# Shaping an antibody against a Paracoccus toxin

Our target is a Paracoccus mRNA interferase of the RelE/StbE family, the toxin of a type II toxin-antitoxin system.

Here is its sequence: MKTLLIAEPAGRDLEAIVDYIARENPAAAENVYRQIARTAAKLPEFPALGRPGRFSGTREMNVAGSPYLIVYEVNVEAVTILAVFHTSRNLAAALRDRMEGS

The site combines a strand carrying Leu4, Leu5 and Ile6 with helical stretches between Glu8 and Ala41. It offers nonpolar and aromatic surface, including Val18, Tyr33 and Ala37, among charged residues such as Glu15, Glu30, Arg34 and Arg38.

We begin with this antibody Fv: VH: QVQLVESGGGVVQPGRSLRLSCAASGFTFSLYHMHWVRQAPGKGLEWVALIFALIPLTYYSDSVKGRFTISRDNSKNTLYLQLKSLRPDDTAVYYCVGYTLFISGPGQYHWGQGTLVTVSS VL: DIQMTQSPSSLSASIGDRVTITCRASRHVNDDFNWYQHKPGRAPKLLIYEATNLQAGVPSRFSGSGSGTDFTFTISSLQPEDFATYYCQQNYAFFFAFGGGTKVDIK

Co-folded model of the target and the binder:
Amino acid sequence: MKTLLIAEPAGRDLEAIVDYIARENPAAAENVYRQIARTAAKLPEFPALGRPGRFSGTREMNVAGSPYLIVYEVNVEAVTILAVFHTSRNLAAALRDRMEGS
Amino acid sequence: QVQLVESGGGVVQPGRSLRLSCAASGFTFSLYHMHWVRQAPGKGLEWVALIFALIPLTYYSDSVKGRFTISRDNSKNTLYLQLKSLRPDDTAVYYCVGYTLFISGPGQYHWGQGTLVTVSS
Amino acid sequence: DIQMTQSPSSLSASIGDRVTITCRASRHVNDDFNWYQHKPGRAPKLLIYEATNLQAGVPSRFSGSGSGTDFTFTISSLQPEDFATYYCQQNYAFFFAFGGGTKVDIK
Repeated sequence: MKTLLIAEPAGRDLEAIVDYIARENPAAAENVYRQIARTAAKLPEFPALGRPGRFSGTREMNVAGSPYLIVYEVNVEAVTILAVFHTSRNLAAALRDRMEGS
Repeated sequence: QVQLVESGGGVVQPGRSLRLSCAASGFTFSLYHMHWVRQAPGKGLEWVALIFALIPLTYYSDSVKGRFTISRDNSKNTLYLQLKSLRPDDTAVYYCVGYTLFISGPGQYHWGQGTLVTVSS
Repeated sequence: DIQMTQSPSSLSASIGDRVTITCRASRHVNDDFNWYQHKPGRAPKLLIYEATNLQAGVPSRFSGSGSGTDFTFTISSLQPEDFATYYCQQNYAFFFAFGGGTKVDIK
């Protein structure tokens, strides 16, 4: 089974999402964190579960029960979570900024 | 090789302070919720505190709330517990424990070997 | 807070005996429930995770069952290395809550 890795920008995405929600509803923040984590945890065993992503070499997986999208890449030994975005964002622009501004 | 290694235990007098550290290696520390769990002599396991992975959310057992502070430094792969206003009933082996929702099965939990804190006058 | 009621607190058994330990949570914890073996001078060892799953490297004589509030741990045929204290633990509410433990002694 492949190793799950979280890129540093994706870790910051998770922190921002949870921190934003927790300002109004800490219990909802915990629930969203759990939904994202459980979705990501499936990808090492089922790396093709998401769809081909907008950028070459990436895949995308919607988080069931929440308005979030996981962007990830699959290598021989690892699945790496590259980003976690709210689906209301302009995802193409957000990904472009991440890939070019790094 | 996965390791959690606690340090900073020792003998201290009641009312004093102590700082425990837990050094992590061989796994992605930032993905793990980190806990402290203790066992007093002749007693069972007692959960002490939690700090979340990736967010600044902490929880404490009622027995230590207001006296202990859990913190982490992901850049150093290190978990901390600051113990203040120590009492004799804080005497225990303190374990560092990692738990992640990102892994099911092996590697979901990691336990350290513990560090002994003795509070006596 | 979730209270964990584990029973019995101790038992005496012979090699080859079937041992059964129960644990009740004060409210529903789904399958977020574990069983540990603990020997003096060592860290607790995870045996069963998510109520029923055997941890890698753990002998098949160990098993767990139950969900929600009532959980059972079984050793089908007790071996000399199984004399230890066993703990149930929940992590449904993110903090760990442990049962009081069951000490399994040689008869």

Numbering runs sequentially along each chain and follows no antibody scheme. At the outset, heavy-chain Leu101 and Phe102 both rest on target Ala37, while light-chain Asp32 forms a salt bridge with target Arg38. Every structure and binding outcome we discuss is computed, and none is measured. Each step modifies the best design so far, which we call the working design.

## Step 1: Heavy-chain position 53

We start in CDR-H2, changing heavy-chain alanine 53 to leucine. The alanine only grazes target Tyr33.

The calculation favors this substitution, so we keep it. Leu53 makes a backbone hydrogen bond to target Glu15. Heavy-chain His33 also gains a hydrogen bond to target Tyr33, and heavy-chain Phe52 settles against target Glu15 and Val18, which suggests that the surrounding loops now sit better.

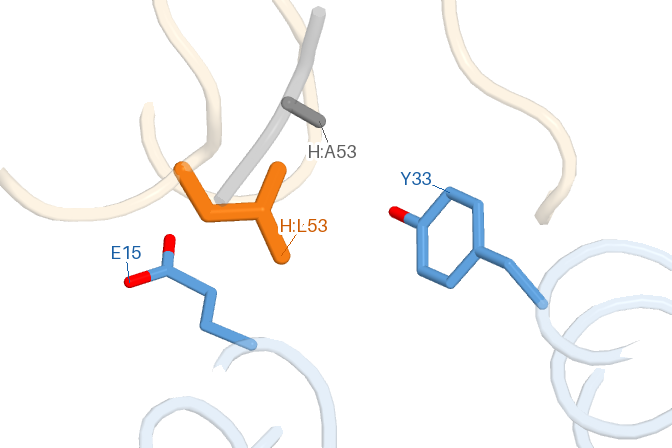
Heavy-chain alanine 53 to leucine, with the old side chain in gray, the new one in orange, and target Glu15 and Tyr33 in blue. Only one of the repeated predictions is pictured each time, with dashes for its possible hydrogen bonds; a bond that most other predictions lack is treated as absent in the text.

## Step 2: Heavy-chain position 54

Next door, we change heavy-chain leucine 54 to alanine. The leucine lies against target Gly11, Arg12 and Glu15, with a backbone hydrogen bond to that glutamate.

This too is favored and carried forward. The backbone bond survives, light-chain Tyr92 gains one to target Arg34, and light-chain Phe94 meets target Tyr33. Perhaps less bulk here lets the light chain approach more closely.

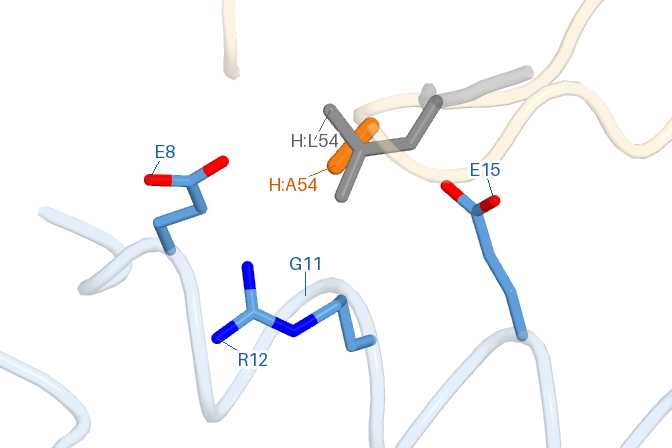
Heavy-chain leucine 54 to alanine, beside target Glu8, Gly11, Arg12 and Glu15.

## Step 3: Heavy-chain 52 and light-chain 93

Now we pair heavy-chain phenylalanine 52 to tyrosine with light-chain alanine 93 to asparagine. The phenylalanine nestles among target Glu15, Val18 and Tyr33, while the alanine brushes target Glu30.

The pair is disfavored, and the working design stands. Tyr52 lies against target Glu30 instead, and Asn93 hardly reaches target Arg34. Heavy-chain Leu53 and light-chain Asn91 lose backbone bonds to the target. The added hydroxyl may fit poorly near target Val18, though either substitution could be responsible.

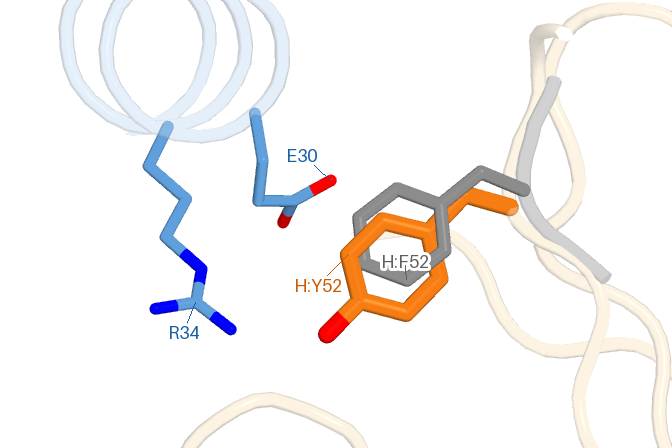
Heavy-chain phenylalanine 52 to tyrosine near target Glu30 and Arg34, with the old binder overlaid on the new pose.

## Step 4: Heavy-chain 56 and light-chain 92

Consider heavy-chain proline 56 to glycine together with light-chain tyrosine 92 to glycine. The proline skims target Glu15. The tyrosine leans on target Arg34 and makes a backbone hydrogen bond to it.

Favored by the calculation, both glycines stay. Gly56 forms a backbone bond to target Glu15, plausibly because glycine has the amide hydrogen that proline lacks. Gly92 makes only glancing contact, but light-chain Ala93 gains a backbone bond to target Glu30, and heavy-chain Leu57 reaches target Asp19. In exchange, heavy-chain Leu53 loses its bond to target Glu15, and light-chain Phe94 leaves target Tyr33. We cannot credit either glycine alone.

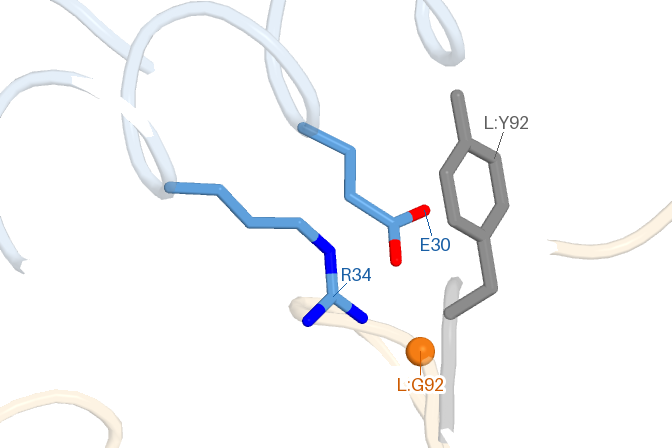
Light-chain tyrosine 92 to glycine near target Glu30 and Arg34, with the old binder overlaid on the new pose.

## Step 5: Heavy-chain 31, 57 and 99, light-chain 94

We combine heavy-chain leucine 31 to isoleucine, leucine 57 to methionine and tyrosine 99 to glutamine with light-chain phenylalanine 94 to glutamate. On the target, Leu31 covers Leu4 and Ile6, Leu57 covers Glu15, Val18 and Asp19, and Tyr99 grazes Arg34. Phe94 sits against target Val18, Pro26, Ala29 and Glu30.

The calculation strongly disfavors this set, and we drop it. No reliable binding arrangement emerges, so we have no new contacts to read. One suspect is Glu94, which would put a negative charge on nonpolar surface beside target Glu30.

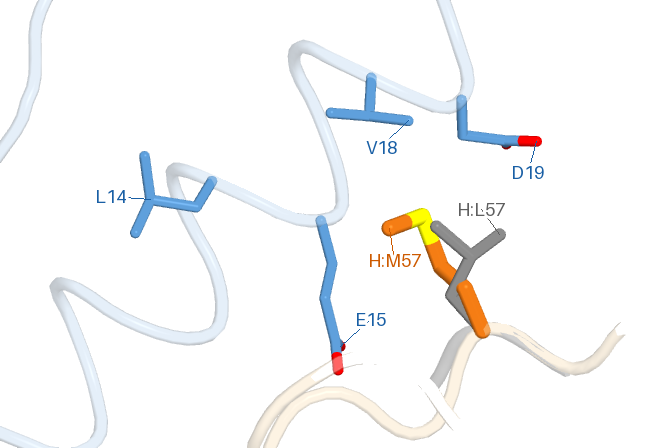
Heavy-chain leucine 57 to methionine near target Leu14, Glu15, Val18 and Asp19, with the variant overlaid on the earlier pose.

## Step 6: Heavy-chain 31, 33, 59 and 102

Within the heavy chain, we change leucine 31 to methionine, histidine 33 to valine, tyrosine 59 to phenylalanine and phenylalanine 102 to histidine. Leu31 touches target Leu4 and Ile6, His33 rests on and hydrogen-bonds to target Tyr33, and Tyr59 brushes target Val18. Phe102 spans target Leu4, Ile6, Tyr33, Ala37 and Ala40.

This variant is heavily disfavored and set aside. Met31 keeps the leucine's partners, and Phe59 just reaches target Ala22. Val33 loses the hydrogen bond, while His102 retains only target Leu4 and Ala37. That lost bond and a polar ring on a hydrophobic patch are plausible causes, though neither is isolated.

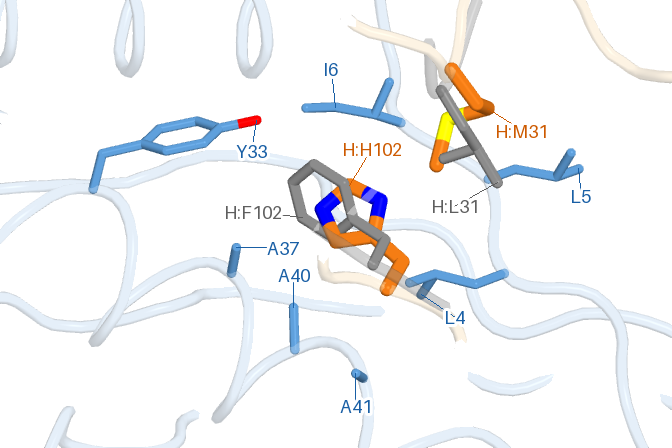
Heavy-chain phenylalanine 102 to histidine and leucine 31 to methionine, with target residues including Leu4, Ile6, Tyr33 and Ala37.

## Step 7: Heavy-chain position 55

Back in CDR-H2, we take heavy-chain isoleucine 55 to glycine. At this point the isoleucine scarcely meets target Glu15.

The glycine is favored and joins the working design. It makes a backbone hydrogen bond to Glu15, while heavy-chain Ala54 closes onto target Gly11 and light-chain Ala93 onto target Tyr33. A more flexible loop can probably turn its amides toward the carboxylate more easily.

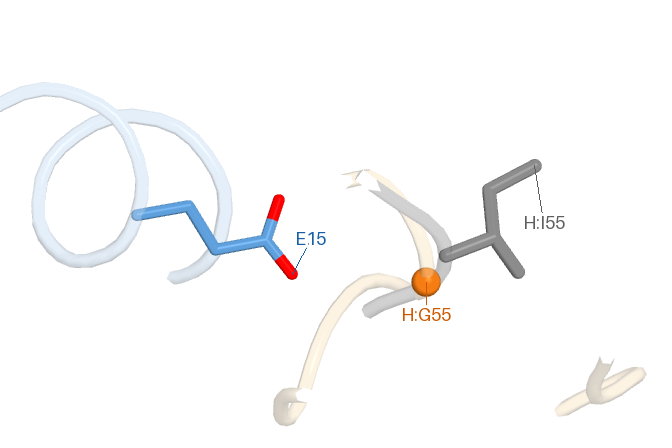
Heavy-chain isoleucine 55 to glycine, beside target Glu15.

## Step 8: Light-chain position 32

What about light-chain aspartate 32 to histidine? This CDR-L1 aspartate currently forms a salt bridge with target Arg34.

The calculation is essentially indifferent, so aspartate remains. Histidine lies against Arg34, and light-chain Ala93 slips off target Tyr33. The ring's packing may compensate for the lost charge pair.

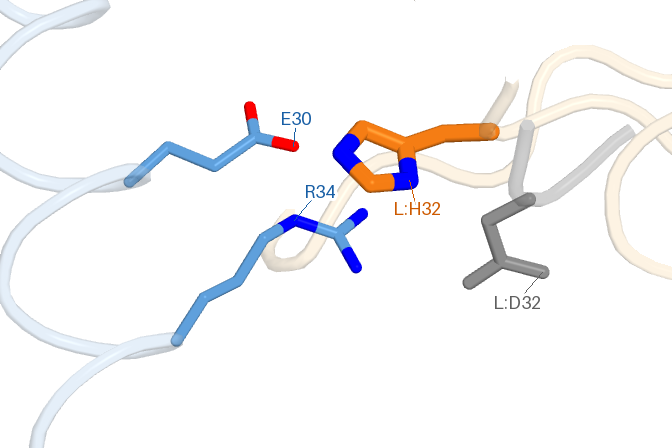
Light-chain aspartate 32 to histidine, with target Glu30 and Arg34.

## Step 9: Light-chain position 92

In CDR-L3, we change light-chain glycine 92 to alanine. The glycine lightly touches target Glu30 and Arg34.

The result is about level, and we retain glycine. Alanine only brushes Glu30, so its methyl group seems to add little.

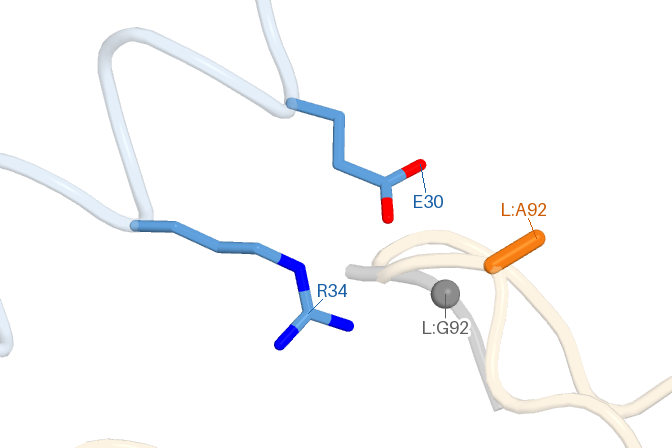
Light-chain glycine 92 to alanine, near target Glu30 and Arg34.

## Step 10: Heavy-chain position 31

Here we try heavy-chain leucine 31 to isoleucine by itself. The leucine, in CDR-H1, rests on target Leu4 and Ile6.

Neither favored nor disfavored, it is not adopted. Ile31 holds only Ile6, while heavy-chain Leu53 picks up target Ile6 and Gly11, apparently an even trade. So this substitution alone is unlikely to explain step 5.

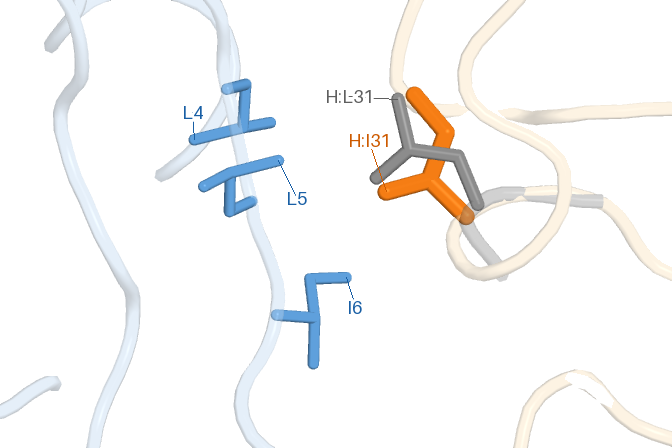
Heavy-chain leucine 31 to isoleucine, beside target Leu4, Leu5 and Ile6.

## Step 11: Light-chain position 93

Now take light-chain alanine 93 to glycine. The alanine sits against target Glu30 and Tyr33.

We see no clear preference, and the working design is unchanged. Gly93 makes a backbone bond to Glu30, and light-chain Phe94 takes over the Tyr33 contact, which may offset the missing methyl group.

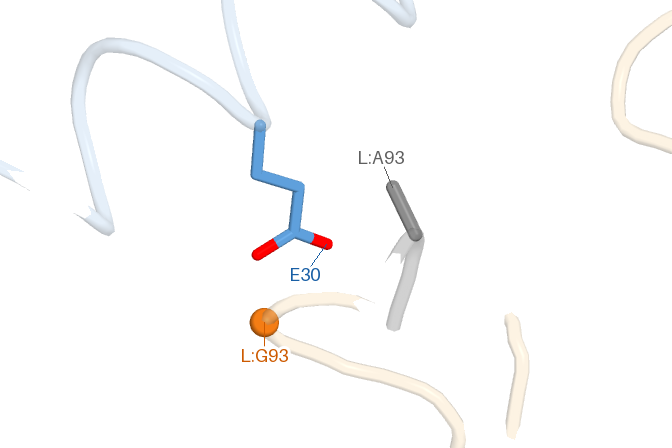
Light-chain alanine 93 to glycine near target Glu30, with the old binder overlaid on the new pose.

## Step 12: Heavy-chain 109 and light-chain 32

We couple heavy-chain tyrosine 109 to isoleucine with light-chain aspartate 32 to histidine. The tyrosine has no lasting target contact, and the aspartate pairs with target Arg34.

The calculation rates this about the same, and neither is kept. Ile109 stays out of contact, and His32 again lies on Arg34. Light-chain Ala93 shifts from target Tyr33 to Arg34 as light-chain Phe94 meets Tyr33. The contacts appear reshuffled without net benefit.

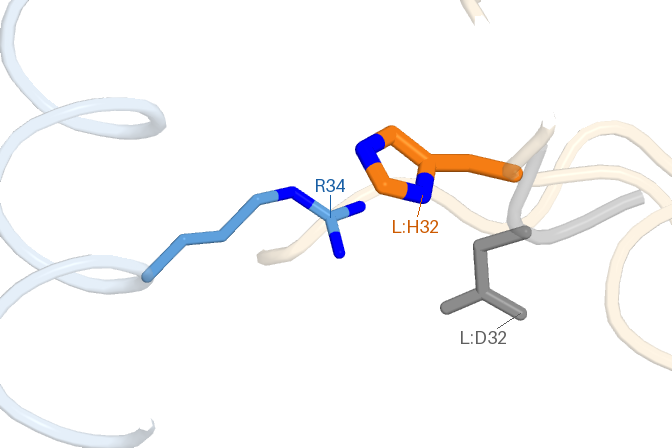
Light-chain aspartate 32 to histidine, beside target Arg34.

## Step 13: Heavy-chain position 100

In CDR-H3, we change heavy-chain threonine 100 to serine. The threonine has no consistent partner on the target.

The outcome hardly moves, so threonine stays. Serine finds no partner either, which probably explains the tie.

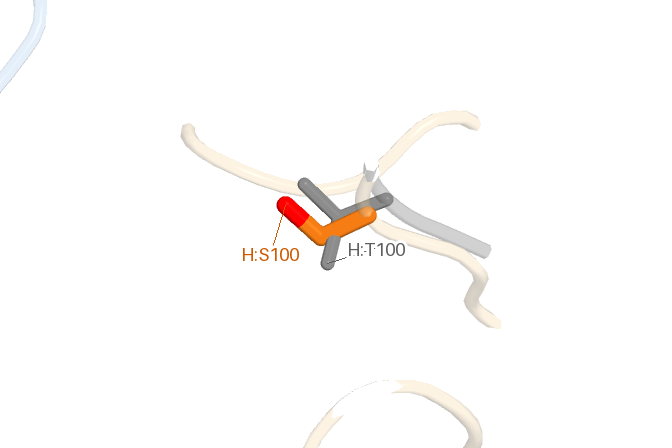
Heavy-chain threonine 100 to serine, with no target residue near enough to draw.

## Step 14: Heavy-chain 31 and 33, light-chain 31 and 93

We bring together heavy-chain leucine 31 to isoleucine and histidine 33 to asparagine, plus light-chain aspartate 31 to asparagine and alanine 93 to glycine. The leucine covers target Leu4 and Ile6, and the histidine rests on and bonds to target Tyr33. The aspartate has no stable contact, and the alanine meets target Glu30 and Tyr33.

The combination is favored and becomes the working design. Heavy-chain Ile31 touches target Leu5 and Ile6, Asn33 preserves the bond to target Tyr33, and heavy-chain Leu53 gains target Ile6 and Leu14. In the light chain, Asn31 remains unengaged, Gly93 makes a backbone bond to target Glu30, and Phe94 reaches target Tyr33. Since Ile31 and Gly93 were each neutral alone, the gain may come from either asparagine or from the substitutions acting together.

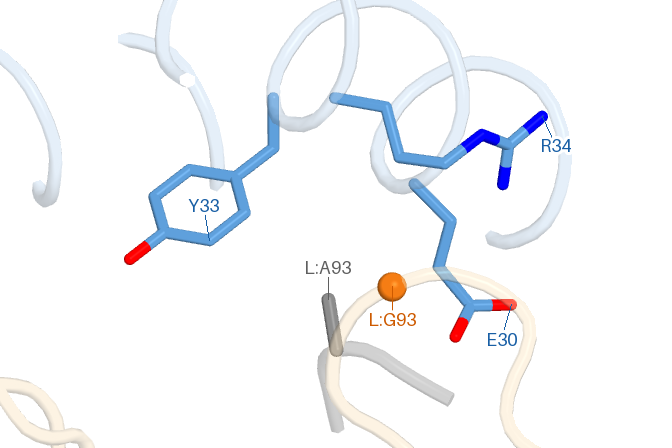
Light-chain alanine 93 to glycine, with target Glu30, Tyr33 and Arg34.

## Step 15: Heavy-chain 52, 54, 57 and 102

We change heavy-chain phenylalanine 52 to asparagine, alanine 54 to glycine, leucine 57 to asparagine and phenylalanine 102 to leucine. Phe52 and Leu57 share target Glu15 and Val18. Ala54 touches target Gly11 and Arg12 and has a backbone bond to Glu15. Phe102 covers target Leu4, Ile6, Leu14, Ala37 and Ala40.

By a wide margin, the calculation disfavors this variant, and we discard it. It cannot be placed on the target with confidence. Removing so much hydrophobic surface is a likely cause, but we cannot apportion the blame.

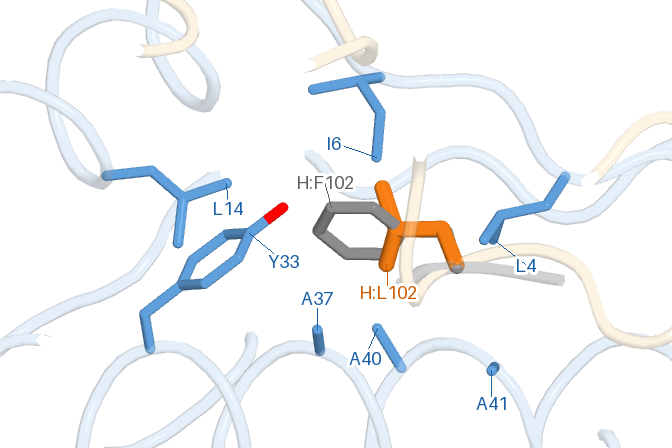
Heavy-chain phenylalanine 102 to leucine, with target residues including Leu4, Ile6, Leu14, Ala37 and Ala40.

## The resulting design and what the target wants

The best design overall comes from step 14 and also carries the substitutions of steps 1, 2, 4 and 7. The calculation strongly favors it over the start, and its predicted interface is confident.

Here is its sequence: VH: QVQLVESGGGVVQPGRSLRLSCAASGFTFSIYNMHWVRQAPGKGLEWVALIFLAGGLTYYSDSVKGRFTISRDNSKNTLYLQLKSLRPDDTAVYYCVGYTLFISGPGQYHWGQGTLVTVSS VL: DIQMTQSPSSLSASIGDRVTITCRASRHVNNDFNWYQHKPGRAPKLLIYEATNLQAGVPSRFSGSGSGTDFTFTISSLQPEDFATYYCQQNGGFFFAFGGGTKVDIK

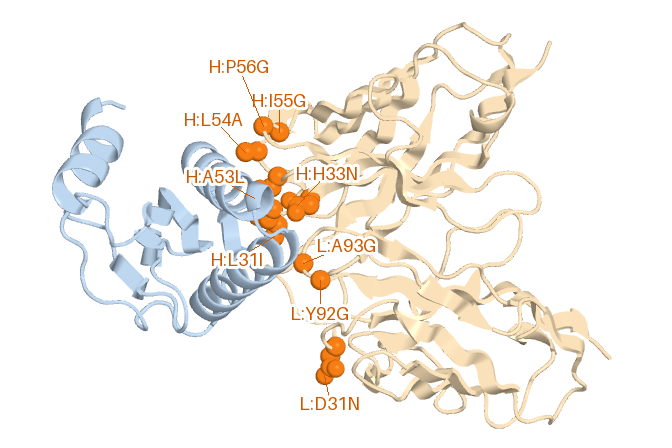
The whole final complex, with the target pale blue, the binder pale orange, and side chains that differ from the start as orange spheres.

So what do the predictions favor? First, they favor hydrophobic coverage. Heavy-chain Ile31, Leu53 and Phe102 gather around target Ile6, and heavy-chain Leu101 lies across target Tyr33, Arg34 and Ala37. Heavy-chain Phe52 and Leu57 join light-chain Phe94 around target Val18.

Second, they favor small residues that let the backbone approach the target's glutamates. Heavy-chain Ala54, Gly55 and Gly56 bond to Glu15, and shrinking positions 54 and 55 helps in each case on its own. Light-chain residues 92 to 95 similarly engage Glu30, although alanine and glycine perform alike at 92 and 93.

Third, the favored designs keep a hydrogen-bonding side chain, histidine or asparagine, at heavy-chain 33 for target Tyr33. Light-chain Asp32 and Glu50 provide salt bridges to the target's arginines, though histidine serves about as well at 32.

What the predictions advise against is making the hydrophobic positions polar or smaller, especially heavy-chain 52, 57 and 102 and light-chain 94. Every variant that alters those is disfavored, but always with several substitutions at once, so the warning applies to the group more firmly than to any one residue.